Design review of a minibinder against a MarR family regulator

A methionine on one of the target's helices marked the centre of the site, amid a patch of proline, alanine and glycine with charged residues around its rim. The target was a DNA-binding transcriptional regulator of the MarR family, and the binder was a 67-residue helical miniprotein. Every structure and outcome here came from computation, and none was measured.

Target sequence: MTNGREADGSGTADPADRHGTADREAVRVDRVMDGLRAFGANYTEFTRRFATWLGLHSTDAAALVEILYAEDQGAPLSPARLSERVSLSSGATAILLKRLEQAGHIVRTRESTDRRVVTLRSSPDIRPRAMAFFGPYSERMSEAMAAYPAQEIQRFEQFLGTLRSTMDALLANEYENGGPTPPAP

Starting binder: DDDDDEDEEIYEFFVRFFIEYEGLSESEARELASLMVEFARRNGGRIFSAAAFRYARELVARVRARR

Here is the predicted structure of the unmutated complex.
Amino acid sequence: MTNGREADGSGTADPADRHGTADREAVRVDRVMDGLRAFGANYTEFTRRFATWLGLHSTDAAALVEILYAEDQGAPLSPARLSERVSLSSGATAILLKRLEQAGHIVRTRESTDRRVVTLRSSPDIRPRAMAFFGPYSERMSEAMAAYPAQEIQRFEQFLGTLRSTMDALLANEYENGGPTPPAP
Amino acid sequence: DDDDDEDEEIYEFFVRFFIEYEGLSESEARELASLMVEFARRNGGRIFSAAAFRYARELVARVRARR
């Protein structure tokens, strides 16, 4: 039983050229995925060191960073928005926020126009420490990116957004219970 | 008003930062914190950025060069 390719009438096109092109694209994707994995490991270690420096669990430190940067951008997060941002349940988020409050790293602010609206802000004591830790990182990353034209940085920003959305969907659907679906017996 | 309150928060933030993490005197820290408030005004109140950190380091370097 042949694969039906013997007399398909495809003129002079060489199937090896198509396979060679697909192989080069697969290698390129693999190299990008390697880079993402390596950088992700570096960033995880960086955040772990921030957590250790503050005496926090790594997840708590990651959430604190999100709270701090959102506040700095003029759009402080609600607990619900934080839950979405860090991919945790509302219950897990509530527990982590309690720990951050007890450590004195965040405060909750009720909006004067609607007291049911709560936003999260970093405490005055943590903000200089966060700048001291993240400042050199931000500067070095900015210097590295300055080697690239602005339109390439914009494309990379869009690319990262696509990958983030893809990963969010993957975690929510195919890894919902922590691991992939077990193989069939 | 709201602008004055935000400026005061940024000022106190940087006074603390310069003393605790750059080792500046109180008078040096107050001088540089005032410059950082003006920087923040030009940059939409944002202070956690590479530009803000770079400017803060440049100011510290200028102060240390005067010694």
């Amino acid at each position: 039983m042949t694969n039906g390719r013997e007399a398909d009438g495809s003129g002079t096109a060489d199937p090896a050229d198509r396979h060679g092109t697909a192989d080069r694209e697969a290698v390129r994707v693999d190299r990008v995925m390697d880079g993402l994995r390596a950088f992700g490991a570096n960033y995880t270690e960086f955040t772990r060191r921030f957590a250790t420096w503050l005496g926090l669990h790594s997840t708590d430190a990651a959430a604190l960073v999100e709270i701090l940067y959102a506040e700095d951008q003029g759009a402080p997060l609600s607990p619900a928005r934080l839950s979405e941002r860090v991919s945790l349940s509302s219950g897990a988020t509530a527990i982590l926020l309690k720990r951050l409050e007890q450590a004195g790293h965040i405060v909750r602010t009720r909006e004067s126009t609607d007291r049911r609206v709560v936003t999260l802000r970093s405490s005055p004591d943590i903000r200089p420490r966060a700048m001291a830790f993240f400042g050199p990182y931000s500067e070095r990353m900015s210097e590295a990116m300055a080697a690239y034209p602005a339109q390439e940085i914009q494309r990379f920003e869009q690319f990262l957004g696509t990958l983030r959305s893809t990963m969010d969907a993957l975690l929510a659907n195919e890894y919902e219970n922590g691991g992939p679906t077990p193989p069939a017996p | 008003d709201d602008d004055d309150d935000e400026d005061e928060e940024i000022y106190e933030f940087f006074v603390r930062f310069f003393i605790e993490y750059e080792g500046l005197s109180e008078s040096e820290a107050r001088e540089l914190a005032s410059l950082m408030v003006e920087f923040a005004r030009r940059n939409g109140g944002r202070i956690f950025s590479a530009a803000a950190f770079r400017y803060a380091r440049e100011l510290v370097a200028r102060v240390r060069a005067r010694r």

In the starting model, binder F13, F14, F17 and Y21 lined the first helix and covered the surface around that methionine, target M131. A binder loop carrying R46, I47 and F48 met target D72, while A50, F53 and R57 on the third helix lay along target G135 to E139. Each candidate was compared with its parent, the best design up to that point.

The first candidate combined F13Q and F53K, and it ranked far worse. In the parent, F13 had rested on target R127, P128 and M131, and F53 on target M131, G135, P136 and E139. With both rings replaced by polar side chains, the binder had no reliable placement. Loss of nonpolar cover around M131 was a likely cause, though the two mutations could not be judged separately.

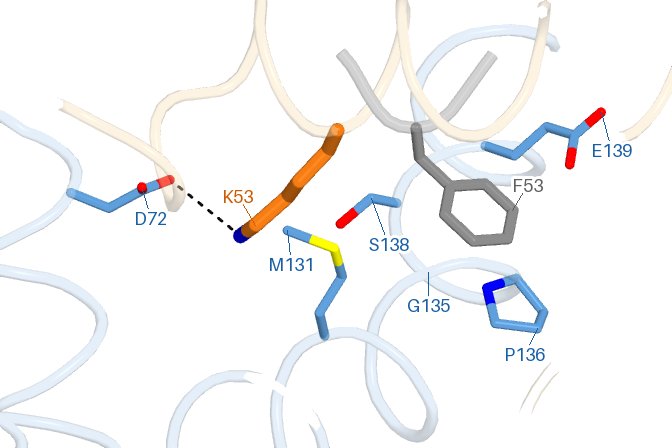
Binder F53K near target D72, M131, G135, P136, S138 and E139, with the old side chain gray, the new one orange and target residues blue. Dashes in these pictures mark polar contacts in a single prediction; the description keeps to bonds found in a majority of the models.

R57I, on the third helix, was predicted to be very harmful. The arginine had formed a salt bridge with target E139, which a short, uncharged isoleucine cannot do, and the modelled complex became uncertain. The charge pair may have helped to position this helix.

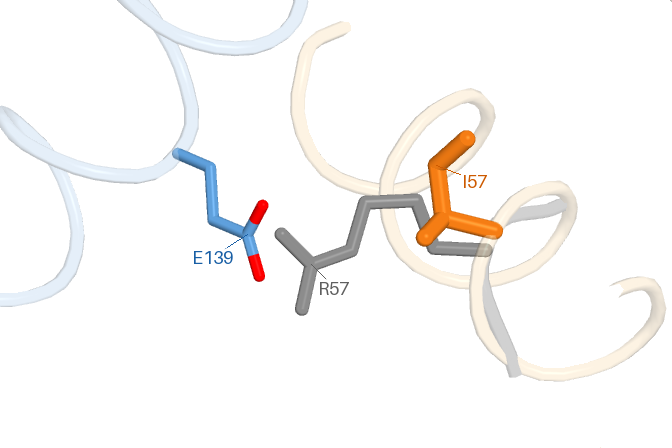
Binder R57I laid onto the parent's pose, with target E139.

With I47S in the loop, predicted affinity was much lower. I47 had hydrogen bonded to target D72 through its backbone, and the variant had no dependable binding geometry. Serine has the same backbone groups, so the contacts did not explain the loss. Perhaps the branched, nonpolar side chain helped hold the loop in shape.

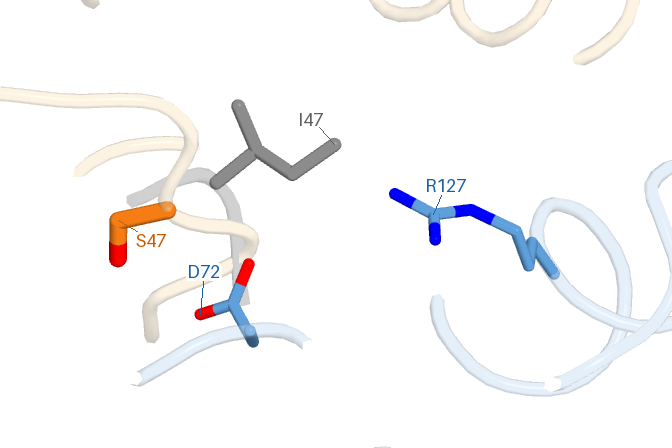
Binder I47S laid onto the parent's pose, with target D72 and R127.

F53N ranked worse. The phenyl ring had lain across target M131, G135, P136 and E139, and with asparagine the binder's placement was in doubt. Glycine leaves a flat opening on a helix, which probably suited a broad ring better than a small polar amide.

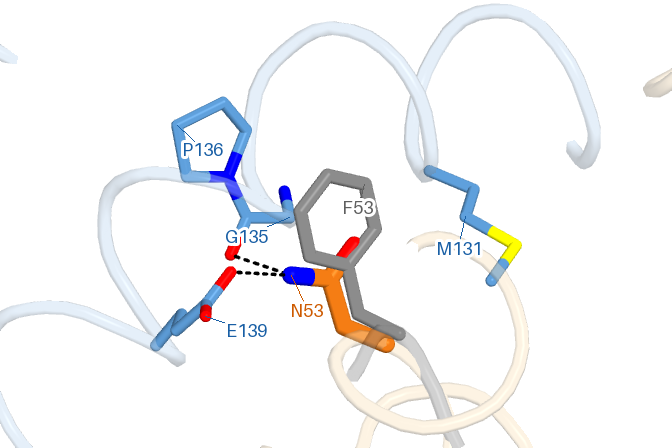
Binder F53N with target M131, G135, P136 and E139.

Pairing F14N with Y21W lowered predicted affinity. F14 had leaned on target M131, whereas N14 made no lasting contact. W21 kept the tyrosine's partners, target W53, P128, R129 and A132. In the loop, binder F48 gained a backbone hydrogen bond to target S138 and lost touch with R127. The missing ring at position 14 was a plausible cause, but the larger one at 21 could also have contributed.

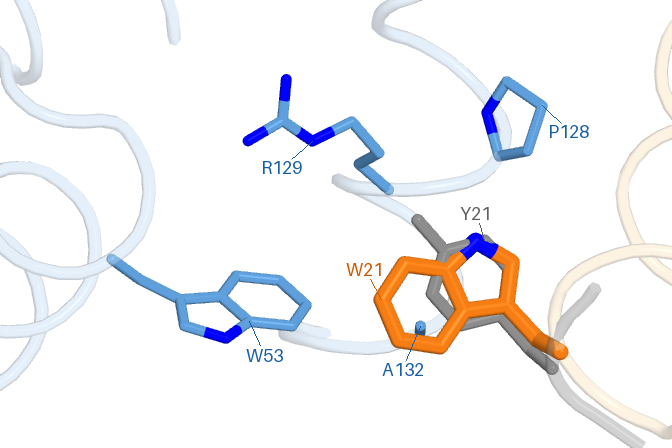
Binder Y21W with target W53, P128, R129 and A132.

F13M ranked better and became the parent. Methionine met the same target residues as phenylalanine had: R127, P128 and M131. Elsewhere, binder F53 shifted away from target P136 toward F134 and S138, and binder F48 lost its contact with R127. A flexible, still nonpolar side chain may have fitted this spot more easily than a rigid ring.

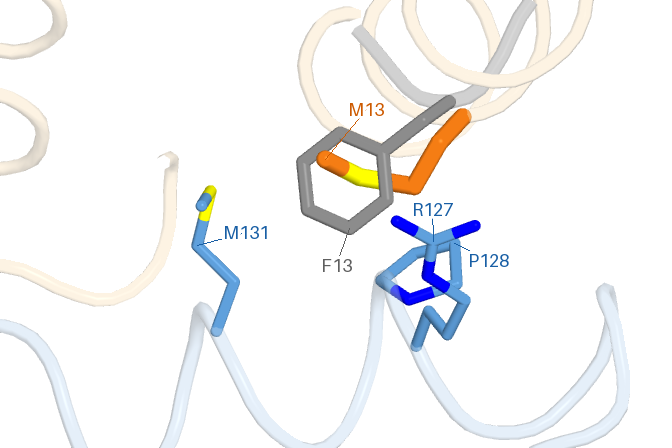
Binder F13M with target R127, P128 and M131.

On this new parent, F14G was predicted to be harmful. Removing the side chain ended the contact with target M131, as asparagine had done earlier. Both results suggested that position 14 needed nonpolar bulk, although glycine could also have loosened the first helix.

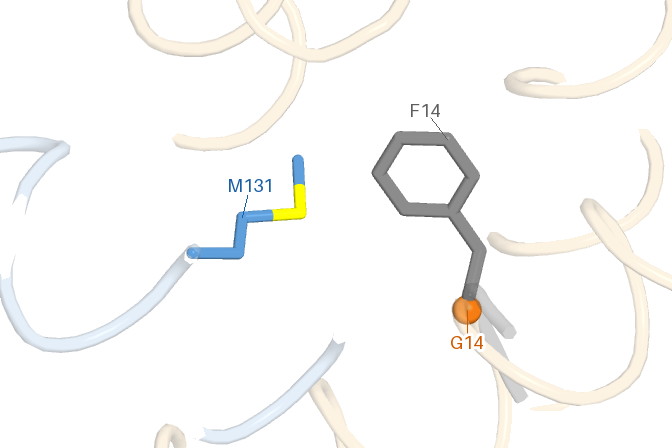
Binder F14G with target M131.

A candidate carrying Y21D and F48H ranked far worse. Y21 had covered target W53, P128, R129 and A132. F48 had nestled among target Y69, D72, A130 and M131, with a backbone hydrogen bond to D72. No trustworthy arrangement of the two proteins remained. Aspartate and histidine are both more costly to bury than the residues they replaced, so either or both could have been responsible.

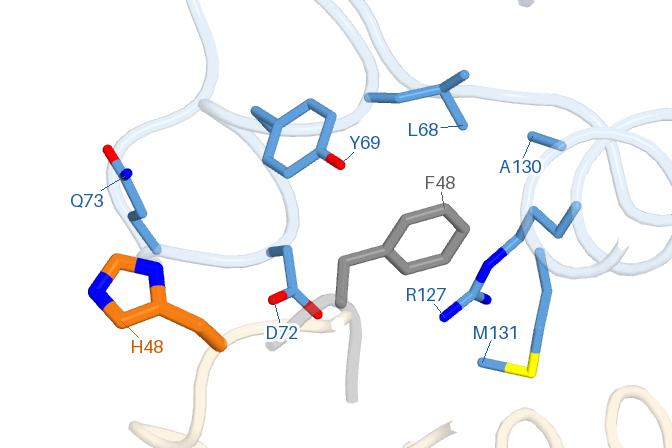
Binder F48H laid onto the parent's pose, with target residues including Y69, D72, R127, A130 and M131.

Predicted affinity was lower with F17W. In this parent, F17 touched target M131 and A132, while tryptophan kept M131 and traded A132 for P128. Binder F48 picked up target L68, but on the third helix F53 lost target F134 and S138, and R57 no longer rested against E139. The larger ring may have nudged the whole binder out of its fit.

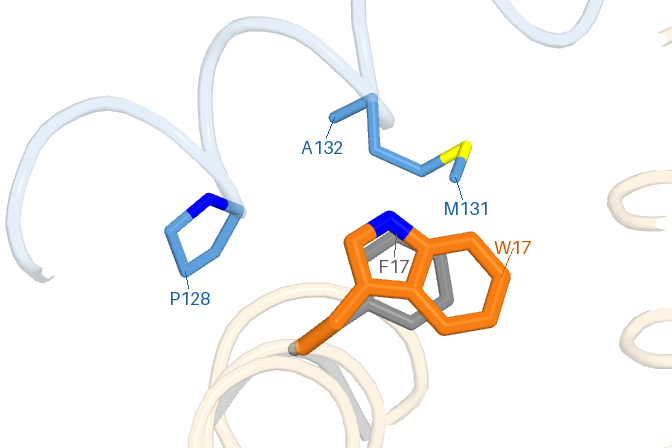
Binder F17W with target P128, M131 and A132.

At the same position, F17R was predicted to be very harmful. Arginine still reached target A132 but gave up M131. It probably made a poor replacement because it brought a charge to a nonpolar patch without gaining an acidic partner.

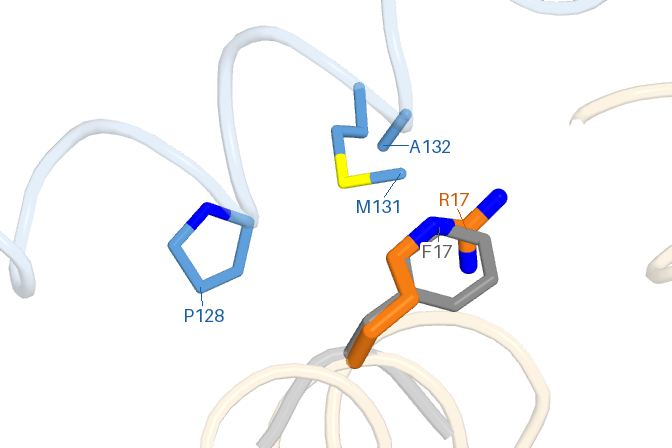
Binder F17R with target P128, M131 and A132.

F53Y was predicted to be helpful and was carried forward. Tyrosine retained target M131, G135 and E139, and exchanged F134 and S138 for P136. Binder F48 regained target R127. Binder R57 lost its close contact with target E139, but also moved clear of the like charge of target R140. Unlike asparagine or lysine, tyrosine preserved the flat ring. Its hydroxyl may have suited the polar edge of the site, though no new hydrogen bond appeared.

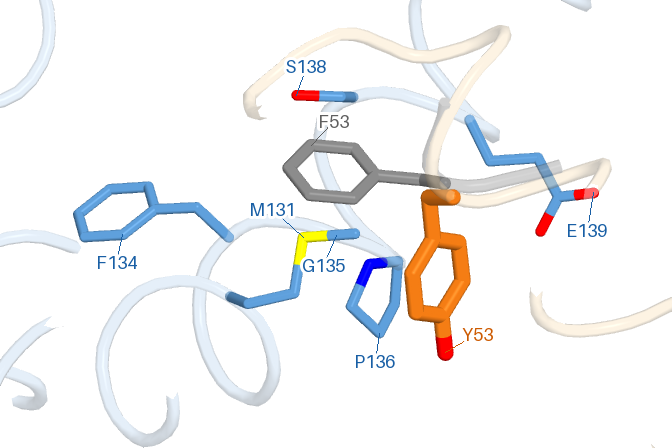
Binder F53Y with target M131, F134, G135, P136, S138 and E139.

Y21F and S49T together ranked better, and this candidate became the parent. F21 kept the contacts with target W53, P128, R129 and A132. In the loop, S49 had only grazed target S138, and T49 brushed both S138 and D72. Dropping a hydroxyl may have eased burial at 21, or threonine may have steadied the loop. Neither mutation was tested alone, so the credit belonged to the pair.

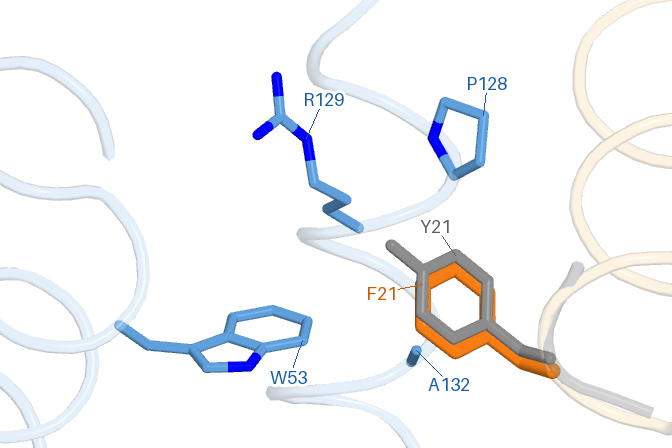
Binder Y21F with target W53, P128, R129 and A132.

E26R, on the second helix, left predicted affinity about the same, and the parent was kept. Neither residue made a stable contact with the target, which probably explained why reversing the charge mattered so little. A salt bridge between binder E9 and target R127 disappeared at no evident cost.

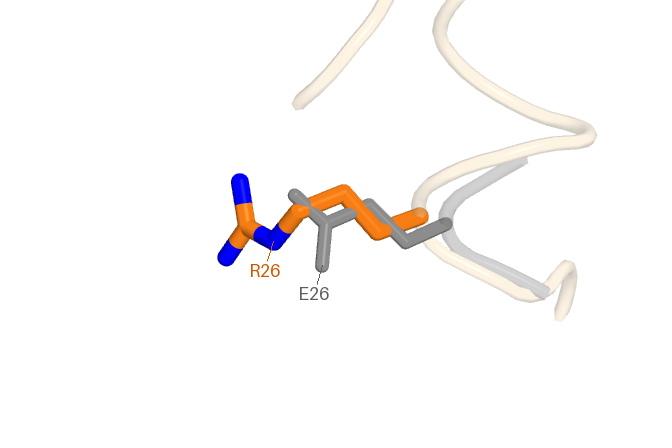
Binder E26R, with no target residue close enough to be drawn.

F17Y was predicted to be harmless, but offered no gain and was not adopted. Tyrosine held on to target M131 and A132 and added P128. Set beside tryptophan and arginine, it suggested that this position preferred an uncharged, six-membered ring and had room for a hydroxyl.

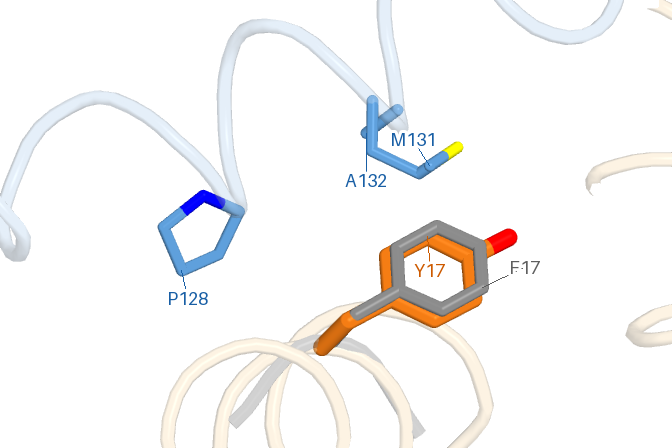
Binder F17Y with target P128, M131 and A132.

D1S ranked about level with the parent, which again stayed. This residue sat at the tip of the binder's acidic N-terminal tail, and neither aspartate nor serine engaged the target consistently.

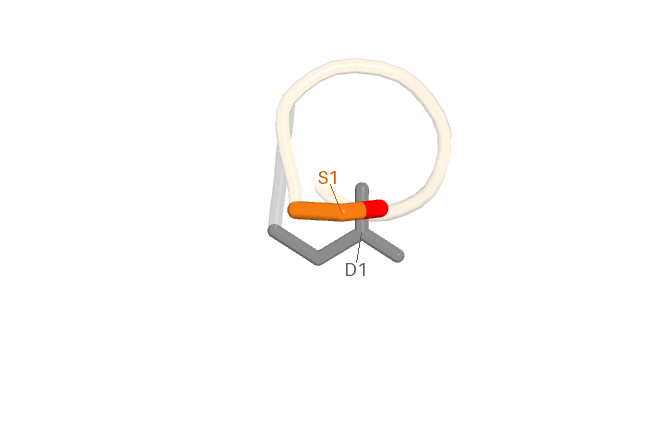
Binder D1S, with no target residue near enough to be drawn.

The best design overall carried F13M, Y21F, S49T and F53Y. It ranked far better than the start, and its interface was predicted with confidence.

Final binder: DDDDDEDEEIYEMFVRFFIEFEGLSESEARELASLMVEFARRNGGRIFTAAAYRYARELVARVRARR

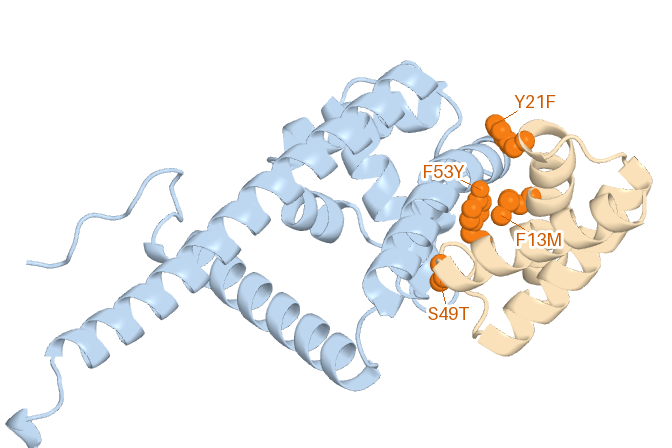
The whole final complex, with the target pale blue, the binder pale orange and the side chains that differ from the start shown as orange spheres.

For this target, the predictions favored a nonpolar cover over M131 and its neighbours P128 and A132. On the binder's first helix, that meant methionine at 13, phenylalanine at 14, and phenylalanine or tyrosine at 17. Phenylalanine at 21, favored together with threonine at 49, extended the cover to target W53. In the loop, the best model kept I47 and F48, whose backbones bonded to target D72, with the F48 ring among target L68, Y69, R127, A130 and M131. Position 53 called for a flat ring over target G135 and P136, preferably tyrosine.

Polar contacts framed this core in the final model, pairing binder E9 with target R127, R16 with D125 and the backbone of P124, R46 with D72, and R54 with S142. The predictions also favored arginine over isoleucine at 57, although its salt bridge to target E139 was absent from the final model. They argued against small polar or charged replacements for the core residues, glycine at 14 and tryptophan at 17, while binder positions 1 and 26 tolerated the changes tried.